Design review of a minibinder against a fibronectin type III domain-containing protein

The target is a fibronectin type III domain-containing protein from Chitinophagaceae bacterium OAS944, and the sequence used may be just one domain of it.

Target sequence: MSRIVFPFKNSRDAEVAKAANRIISNVKGNSFFPDTSLVQELEKRTSKFQVSMNNAADGSRTLIAVRKEDRRSLIDIMVQLGFYVMQVSNGDRVKMLSSGFDLAKENGGARLLATIQSMVVTNGNPGEANILVNSVKGARAYVHQYSADPPSETTVWVSETTAHRKHTITGLKPLVTYWFRVIAIGLNGQSVISEVISRVIL

Starting binder, 71 residues: MSELLIEIDKEGNIMLIIKEDDEEDEIYLFRIDGEFFYSRTGGKIKKITEKEFEELKKEMIKIAIEFLNED

Predicted complex (target, then binder):
Amino acid sequence: MSRIVFPFKNSRDAEVAKAANRIISNVKGNSFFPDTSLVQELEKRTSKFQVSMNNAADGSRTLIAVRKEDRRSLIDIMVQLGFYVMQVSNGDRVKMLSSGFDLAKENGGARLLATIQSMVVTNGNPGEANILVNSVKGARAYVHQYSADPPSETTVWVSETTAHRKHTITGLKPLVTYWFRVIAIGLNGQSVISEVISRVIL
Amino acid sequence: MSELLIEIDKEGNIMLIIKEDDEEDEIYLFRIDGEFFYSRTGGKIKKITEKEFEELKKEMIKIAIEFLNED
Repeated sequence: MSRIVFPFKNSRDAEVAKAANRIISNVKGNSFFPDTSLVQELEKRTSKFQVSMNNAADGSRTLIAVRKEDRRSLIDIMVQLGFYVMQVSNGDRVKMLSSGFDLAKENGGARLLATIQSMVVTNGNPGEANILVNSVKGARAYVHQYSADPPSETTVWVSETTAHRKHTITGLKPLVTYWFRVIAIGLNGQSVISEVISRVIL
Repeated sequence: MSELLIEIDKEGNIMLIIKEDDEEDEIYLFRIDGEFFYSRTGGKIKKITEKEFEELKKEMIKIAIEFLNED
């Protein structure tokens, strides 16, 4: 999974201009990025910033203020272009590399969806099941599933999606055995499924 | 050390990561089974409408710009 990095917060003016020119040269005429409206605007703002950098070199307060505003305007369009590049690239590393944007080092460890290591199902009020799973690093949501049928390839799972690793399922029939599992959902279609736990609902 | 990262996946889920020193602030917009969600580091995940999802996408761009242009 590749990510665009924007290192500009404390970058020198020359470094910002260099990055902008690199991005222009890579995106302009690049068939991966057919909409040219943002890169054309980037060209205009880069040229303006280069002029204002030169004009401010010897310390006029007014010219320094103009340079600072042009830098701000340039960074604004680079962020907008970065979002466009990411949307069009849709996770394709080759397309992102072709843009000239800096990419984060590929480090999947913090981004990979961890496994579900523990799951507990307890009885709540009559007809209730309380489900708790460990916090799953990388999870964005949890799909809590139950069935009155033992697990098989034909089992139809009833799903309740939640943002939380804790969830209470209600409306179950008392004295009926249910099977429960949890699916943790991560980025990029990643998912992990817990072991199945059975419990007689009280 | 300060940096900003943007991640967009094939389903159109969007993450903005703001790193300052040893801390990260993550803003995440995502979809599950046709429903839309928002989360931020330290907060609860919120179910949101499709309209809110699109508005928050624009807000994420604004947050990124503001972060990169602050002192």

The site has three parts. Near the target's N-terminus, a strand containing Ile4 and Phe6 pairs with the binder's first strand, flanked by target Arg3 and Lys9. A target helix carrying Arg72, Ile75, Asp76, Val79 and Phe83 meets the binder's helix. A patch of target sheet around Arg140, Thr161 and Ile185 faces the binder's third strand and a loop.

All structures and binding outcomes here are a model's predictions, and none has been measured. Each trial modifies the baseline, meaning the best design so far, and is compared with it.

Trial 1. After E70S, the binder is predicted to hold the target more tightly than the starting design does. Binder Glu70, in the loop after the helix, hydrogen-bonds to target Lys9 through its backbone. Serine keeps that bond and adds one from its side chain, while binder Ile8 loses contact with target Gln87. Glutamate might seem the natural partner for lysine, but it forms no salt bridge here, and a short hydroxyl side chain is probably better placed. E70S enters the baseline.

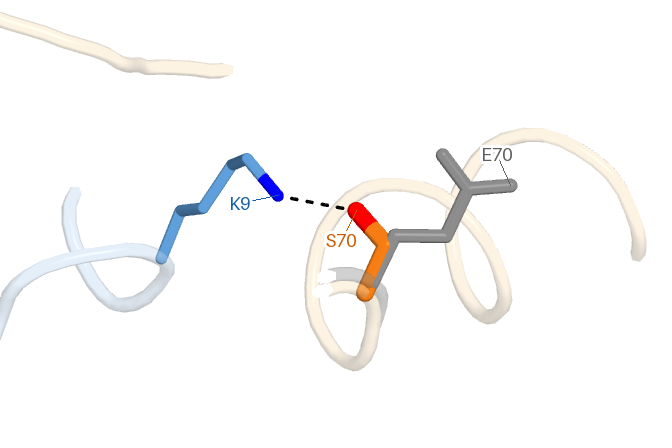
E70S beside target Lys9, with the old side chain in gray, the new one in orange and target residues in blue. Throughout, dashed lines are the polar contacts of just the one model drawn; a bond that most other predictions lack is treated as absent in the text.

Trial 2. The predicted effect of E7N/F67I on target engagement is a large reduction. In the baseline, Glu7 on the binder's first strand lies against target Met1 and Arg3 and hydrogen-bonds to target Asn188, while Phe67 on the binder's helix rests against target Lys9. The variant cannot be placed reliably on the target, so there are no new contacts to compare. Losing the aromatic surface beside the lysine could matter, as could shortening residue 7, but the two are not separated. Neither substitution is kept.

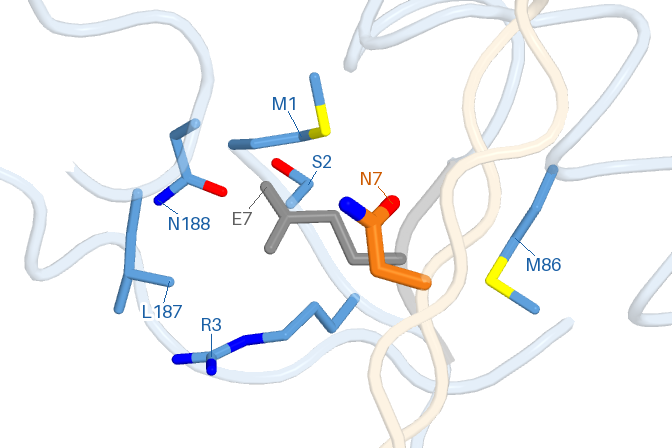
E7N with target Met1, Ser2, Arg3, Met86, Leu187 and Asn188.

Trial 3. With N69K, the binder is expected to grip the target much worse. Asn69, at the end of the binder's helix, sits against target Arg72 and Ile75. With lysine there, the model finds no dependable binding arrangement. A plausible cause is the long, positively charged side chain arriving next to target Arg71 and Arg72, where a small neutral amide fits without repulsion. Asn69 stays.

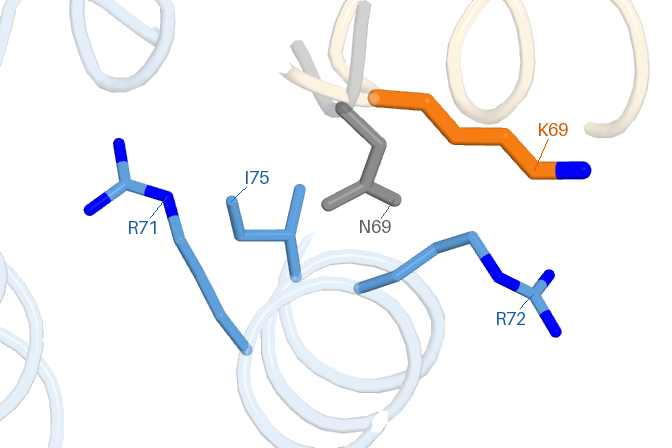
N69K near target Arg71, Arg72 and Ile75.

Trial 4. After I6R, the modelled hold on the target is far looser than the baseline's. Binder Ile6 is central to the strand pairing: its backbone hydrogen-bonds to that of target Ile4, and its side chain nestles against target Phe6 and Phe83. The variant's position on the target is uncertain. Arginine would put a charge among aromatic rings, where it is costly to bury, and would replace a branched side chain well suited to a strand. Ile6 is retained.

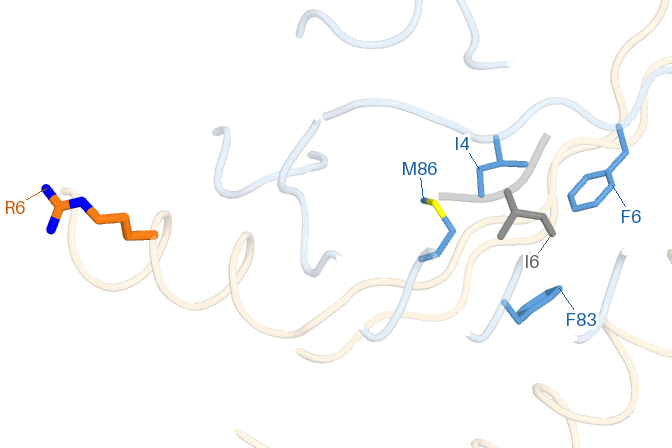
I6R, laid onto the earlier design's pose, with target Ile4, Phe6, Phe83 and Met86.

Trial 5. For E26R/F67L, computed target engagement falls sharply. Glu26 on the binder's third strand forms a salt bridge with target Arg140, and binder Phe67 contacts target Lys9. No trustworthy complex emerges once both are replaced. Reversing the charge would turn attraction to Arg140 into repulsion, a likely contributor. However, this variant also removes the ring at position 67, as trial 2 does, so the loss cannot be assigned to either substitution. The baseline is unchanged.

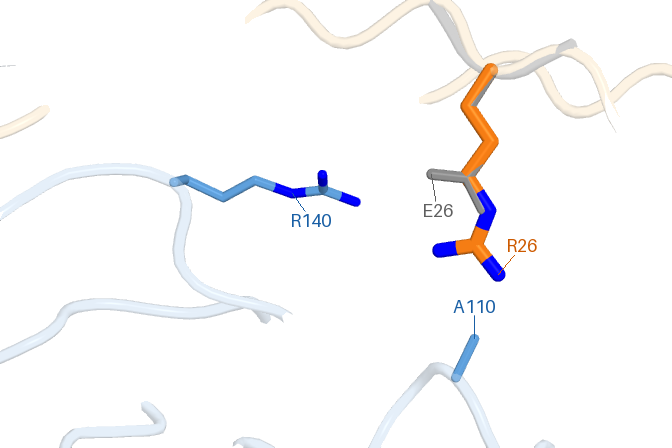
E26R, laid onto the earlier design's pose, with target Ala110 and Arg140.

Trial 6. With L68F, the predicted grip is much worse. Leu68 on the binder's helix fits against target Phe6 and Ile75, where the target's strand and helix meet. With phenylalanine, the model no longer settles on how the proteins join. Both residues are hydrophobic, so shape is the likelier problem: a wide, rigid ring may not fit the space that leucine fills. Leu68 stays.

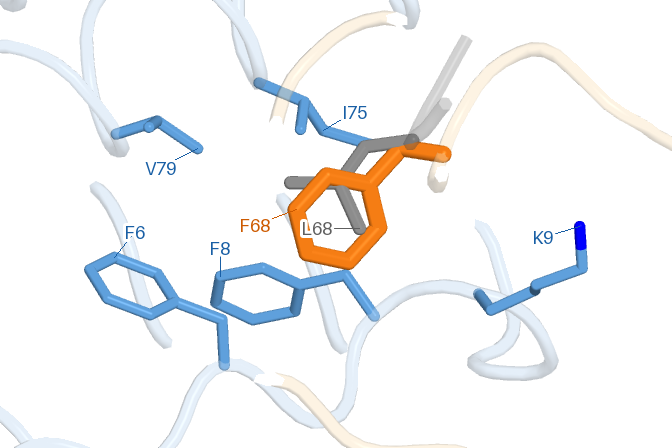
L68F among target Phe6, Phe8, Lys9, Ile75 and Val79.

Trial 7. After L4Y, the binder is expected to hold on far more loosely than the baseline. Leu4 on the binder's first strand pairs backbone to backbone with target Phe6 and also touches it with its side chain. The tyrosine variant yields no credible docked structure. Its larger ring and polar hydroxyl may crowd the surroundings of Phe6 and disturb the strand pairing. The substitution is dropped.

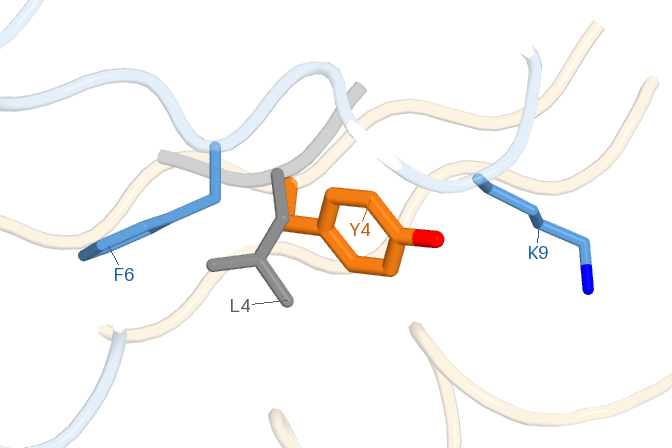
L4Y next to target Phe6 and Lys9.

Trial 8. I65M lowers predicted target engagement. Ile65 on the binder's helix lies against target Asp76 and Val79, and methionine touches the same residues. Binder Asn69 even gains a hydrogen bond to target Asp76, so the contacts do not explain the decline. One possibility is that methionine adds flexibility without a strong polar interaction to pay for it. The baseline keeps Ile65.

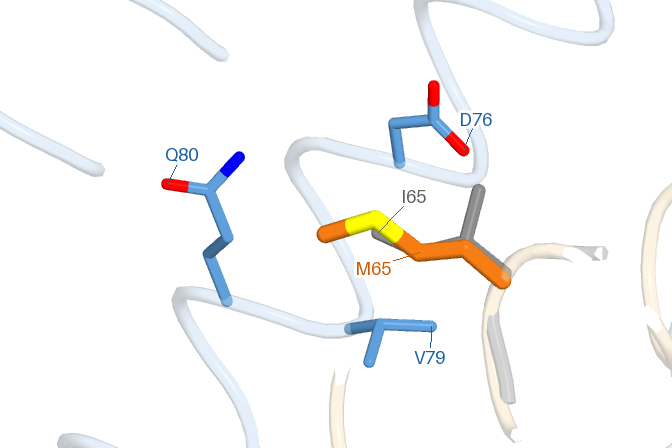
I65M facing target Asp76, Val79 and Gln80.

Trial 9. With E7A, the binder is predicted to grip the target better. Alanine on the binder's first strand keeps the contacts with target Met1 and Arg3 but gives up the glutamate's hydrogen bond to target Asn188. Elsewhere, binder Ile8 regains target Gln87, binder Asp9 reaches target Met1, and binder Met15 shifts from target Leu187 to Asn188. Binder Tyr28 loses its packing against target Arg140 and Leu187. The small side chain may let the strand seat more comfortably and avoid partly burying a charge, outweighing the lost bond. E7A joins E70S in the baseline.

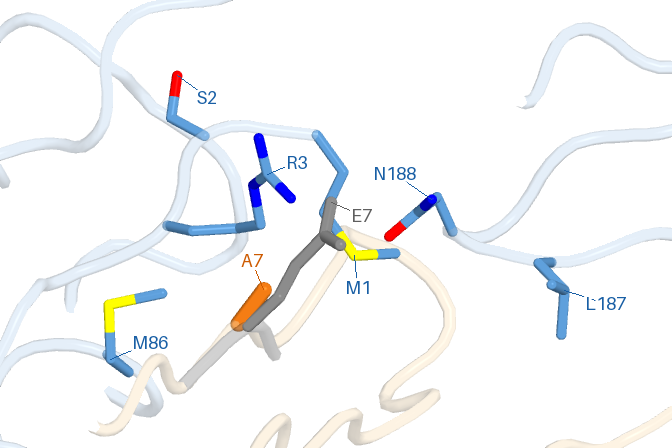
E7A with target Met1, Ser2, Arg3, Met86, Leu187 and Asn188.

Trial 10. After Y28F/I32L, the modelled hold is looser than the baseline's. Both positions are on the binder's third strand. Tyr28 hydrogen-bonds to the backbone of target Gly189, whereas phenylalanine, lacking the hydroxyl, only grazes target Gly186. Ile32 contacts target Val143 and Ile185, and leucine keeps only Val143. Binder Met15 returns from target Asn188 to Leu187, binder Glu26 loses target Leu187, and a salt bridge between binder Glu24 and target Arg111 disappears. Both substituted positions lose interactions, so either could be responsible, and neither change is carried forward.

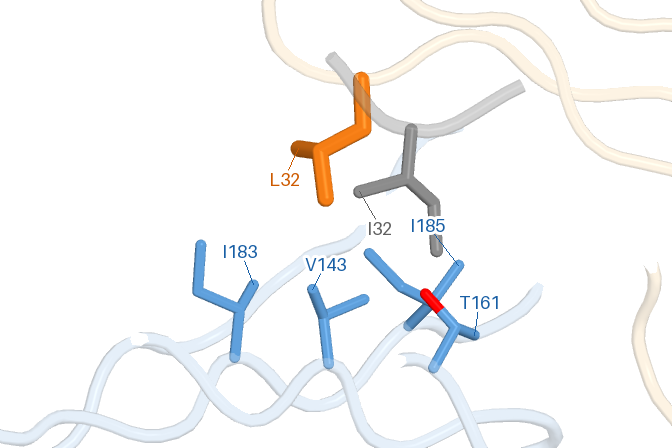
I32L with target Val143, Thr161, Ile183 and Ile185.

Trial 11. The computed effect of I45L is reduced target engagement. Ile45, in a binder loop, lies against target Arg140 and Ala141. Leucine keeps Ala141 but trades Arg140 for target Thr161. The salt bridge from binder Glu24 to target Arg111 is lost, as are the contacts of binder Glu26 with target Leu187 and binder Ile32 with target Val143. Since the two side chains are isomers, the position of the branch probably affects how this edge of the binder seats. Ile45 stays.

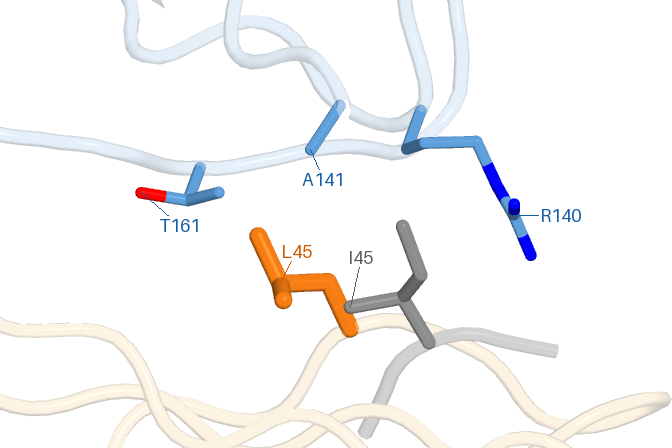
I45L beside target Arg140, Ala141 and Thr161.

Trial 12. With M15Q/I65Q, the predicted grip is much better. Met15 on the binder's second strand touches target Met1, Arg3 and Asn188, and glutamine exchanges those contacts for a hydrogen bond to Arg3. On the binder's helix, Gln65 keeps the contacts with target Asp76 and Val79 and adds a hydrogen bond to the Asp76 backbone. Binder Ile17 gains contact with target Arg3, and binder Asn69 bonds to target Asp76. Binder Ser2 loses a backbone hydrogen bond to target Asn10, and binder Glu26 loses target Leu187. Both sites are partly polar, and glutamine probably suits them by combining a chain that can pack with an amide that can bond, which methionine in trial 8 lacks. The gain belongs to the pair, and both enter the baseline.

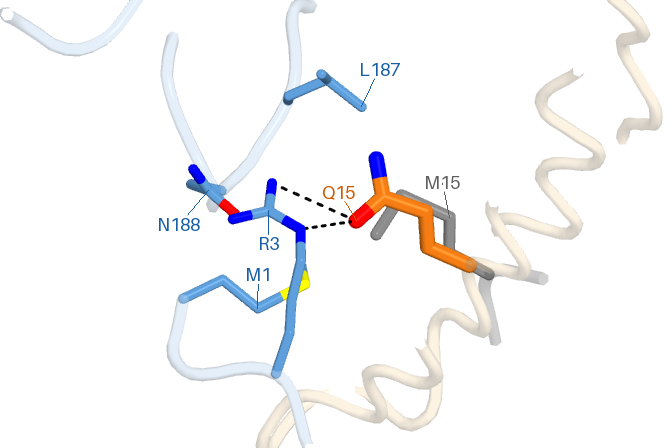
M15Q with target Met1, Arg3, Leu187 and Asn188.

Trial 13. After I32L/I45T, the binder is expected to hold the target more loosely than the baseline does. Binder residue 32 keeps target Ile185 but exchanges Val143 for Thr161. In the binder's loop, Thr45 replaces the isoleucine's packing against target Arg140 with a hydrogen bond to that residue's backbone, and touches target Ala163. Binder Asp33 gains a hydrogen bond to target Thr161, and binder Phe37 reaches target Ala163. The new bonds may not make up for the altered hydrophobic fit, though the contacts give no clear explanation and neither substitution is isolated. Both isoleucines remain.

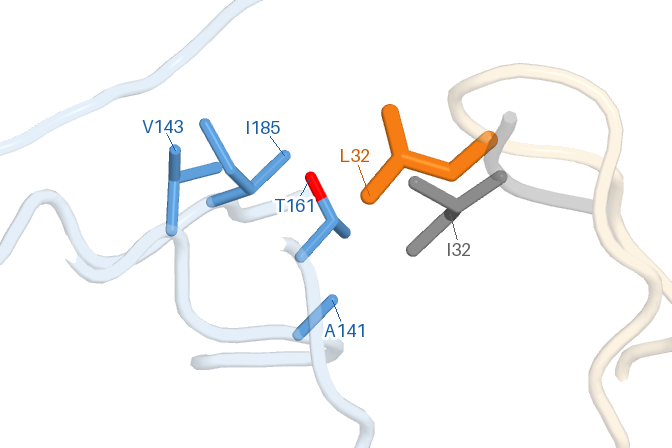
I32L with target Ala141, Val143, Thr161 and Ile185.

Trial 14. A7N reduces modelled target engagement. Binder Ala7 touches target Met1 and Arg3, while asparagine keeps only Met1, and binder Asp9 loses its own contact with target Met1. Together with trial 9, this suggests that the position suits a small nonpolar side chain better than a larger polar one. The decline is milder than in trial 2, which hints at a cost from F67I there, although the baselines differ. Ala7 stays.

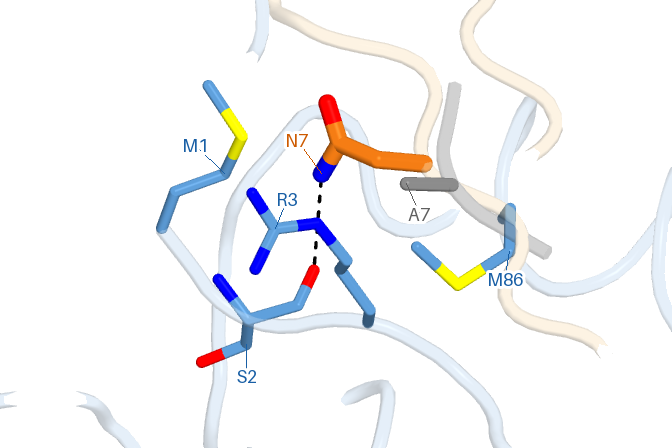
A7N near target Met1, Ser2, Arg3 and Met86.

Trial 15. With K44P, the predicted grip is about the same. Position 44 is in a binder loop, and neither lysine nor proline makes a lasting contact with the target. The loop apparently tolerates the lost charge and stiffer backbone, even right beside Ile45. The baseline keeps Lys44.

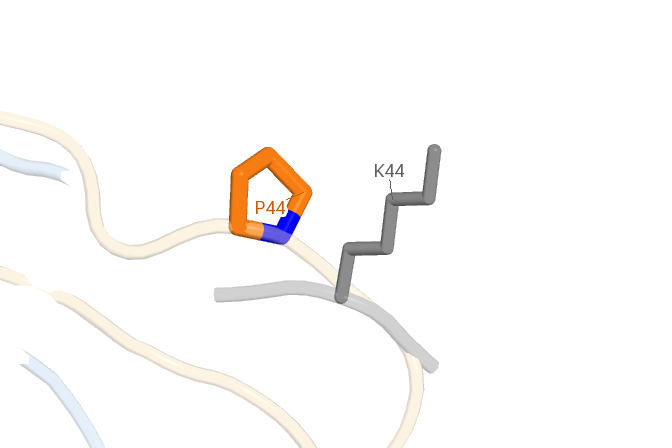
K44P, with no target residue close enough to be drawn.

Trial 16. After A7N/Q15L, the computed hold is looser than the baseline's. This time binder Asn7 touches target Met1, Arg3 and Met86 and hydrogen-bonds to the backbone of target Ser2, but binder Asp9 again loses target Met1. Binder Leu15 cannot make the glutamine's hydrogen bond to target Arg3 and lies against target Asn188 instead. Losing that bond may hurt, but A7N alone is already unfavorable, so this trial does not establish the worth of Gln15. Neither substitution is kept.

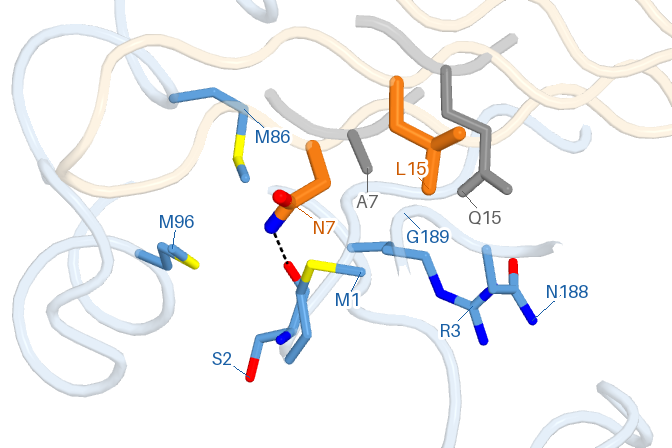
A7N/Q15L with target Met1, Ser2, Arg3, Met86 and Asn188.

Trial 17. With S2N, predicted target engagement is comparable to the baseline's. At the start of the binder's first strand, serine and asparagine both rest against target Lys9. Binder Gln15 gains contact with target Met1, and binder Asn69 gains a backbone hydrogen bond to target Arg72, with no clear net benefit. Either small polar residue seems adequate, and Ser2 stays.

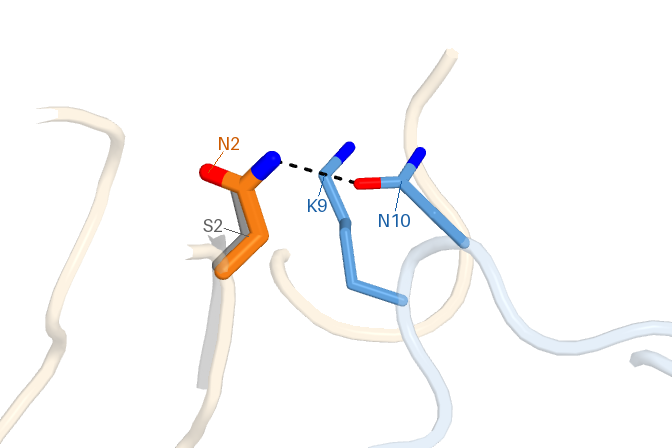
S2N beside target Lys9 and Asn10.

Trial 18. With F37Y, the binder is expected to grip the target about as well as the baseline. Phe37 on the binder's fourth strand lies against target Thr161. Tyrosine only brushes target Ser159 and Thr161, and binder Ile17 loses contact with target Arg3. The hydroxyl finds no steady partner, and the ring's contact is probably a minor one. Phe37 is retained.

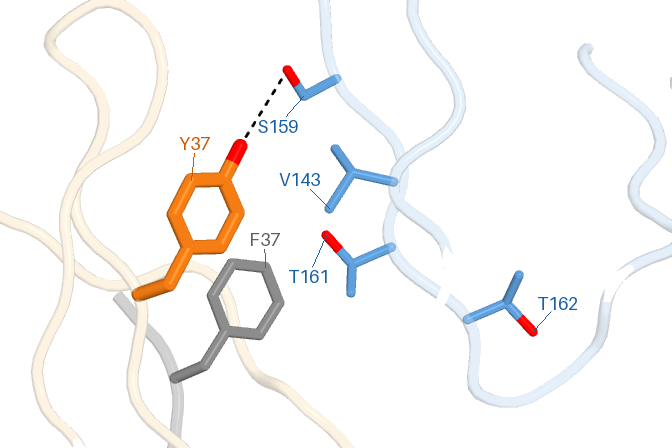
F37Y with target Val143, Ser159, Thr161 and Thr162.

The best design overall is the one from trial 12, carrying E7A/M15Q/I65Q/E70S. It is predicted to bind far better than the starting design, and its interface is modelled with confidence.

Final binder: MSELLIAIDKEGNIQLIIKEDDEEDEIYLFRIDGEFFYSRTGGKIKKITEKEFEELKKEMIKIAQEFLNSD

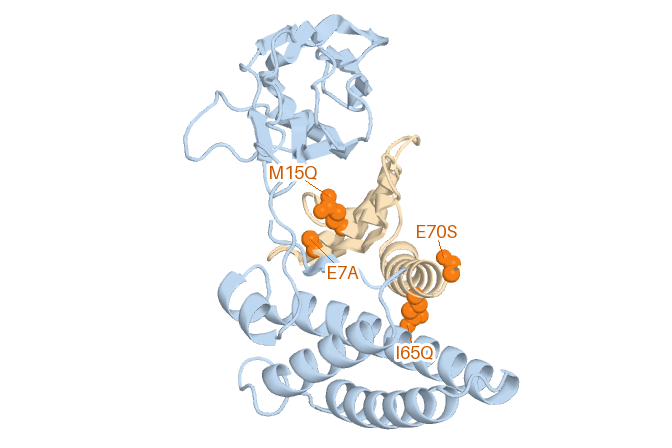
The whole final complex, with the target in pale blue, the binder in pale orange and the side chains that differ from the start as orange spheres.

The predictions favor a binder that pairs its first strand with target Ile4 and Phe6 and surrounds target Phe6, Ile75 and Phe83 with aliphatic side chains. Binder Leu4, Ile6 and Leu68 carry this core. Aromatic rings at 4 or 68 and arginine at 6 are strongly disfavored. At binder position 7, alanine is preferred to glutamate or asparagine.

Around the core, the predictions favor neutral hydrogen-bonding side chains on the binder: Ser70 for target Lys9, Asn69 by target Arg72 and Asp76, and, as a pair, Gln15 for target Arg3 and Gln65 for target Asp76. Lysine at 69 and methionine at 65 are best avoided. On the target's sheet, binder Ile45 is preferred to leucine beside Arg140. Binder Glu26, which bridges to target Arg140, is worth keeping along with Tyr28, Ile32 and Phe67, although these are only ever replaced in combinations. Binder positions 2, 37 and 44 accept the substitutions tried with little predicted change in binding.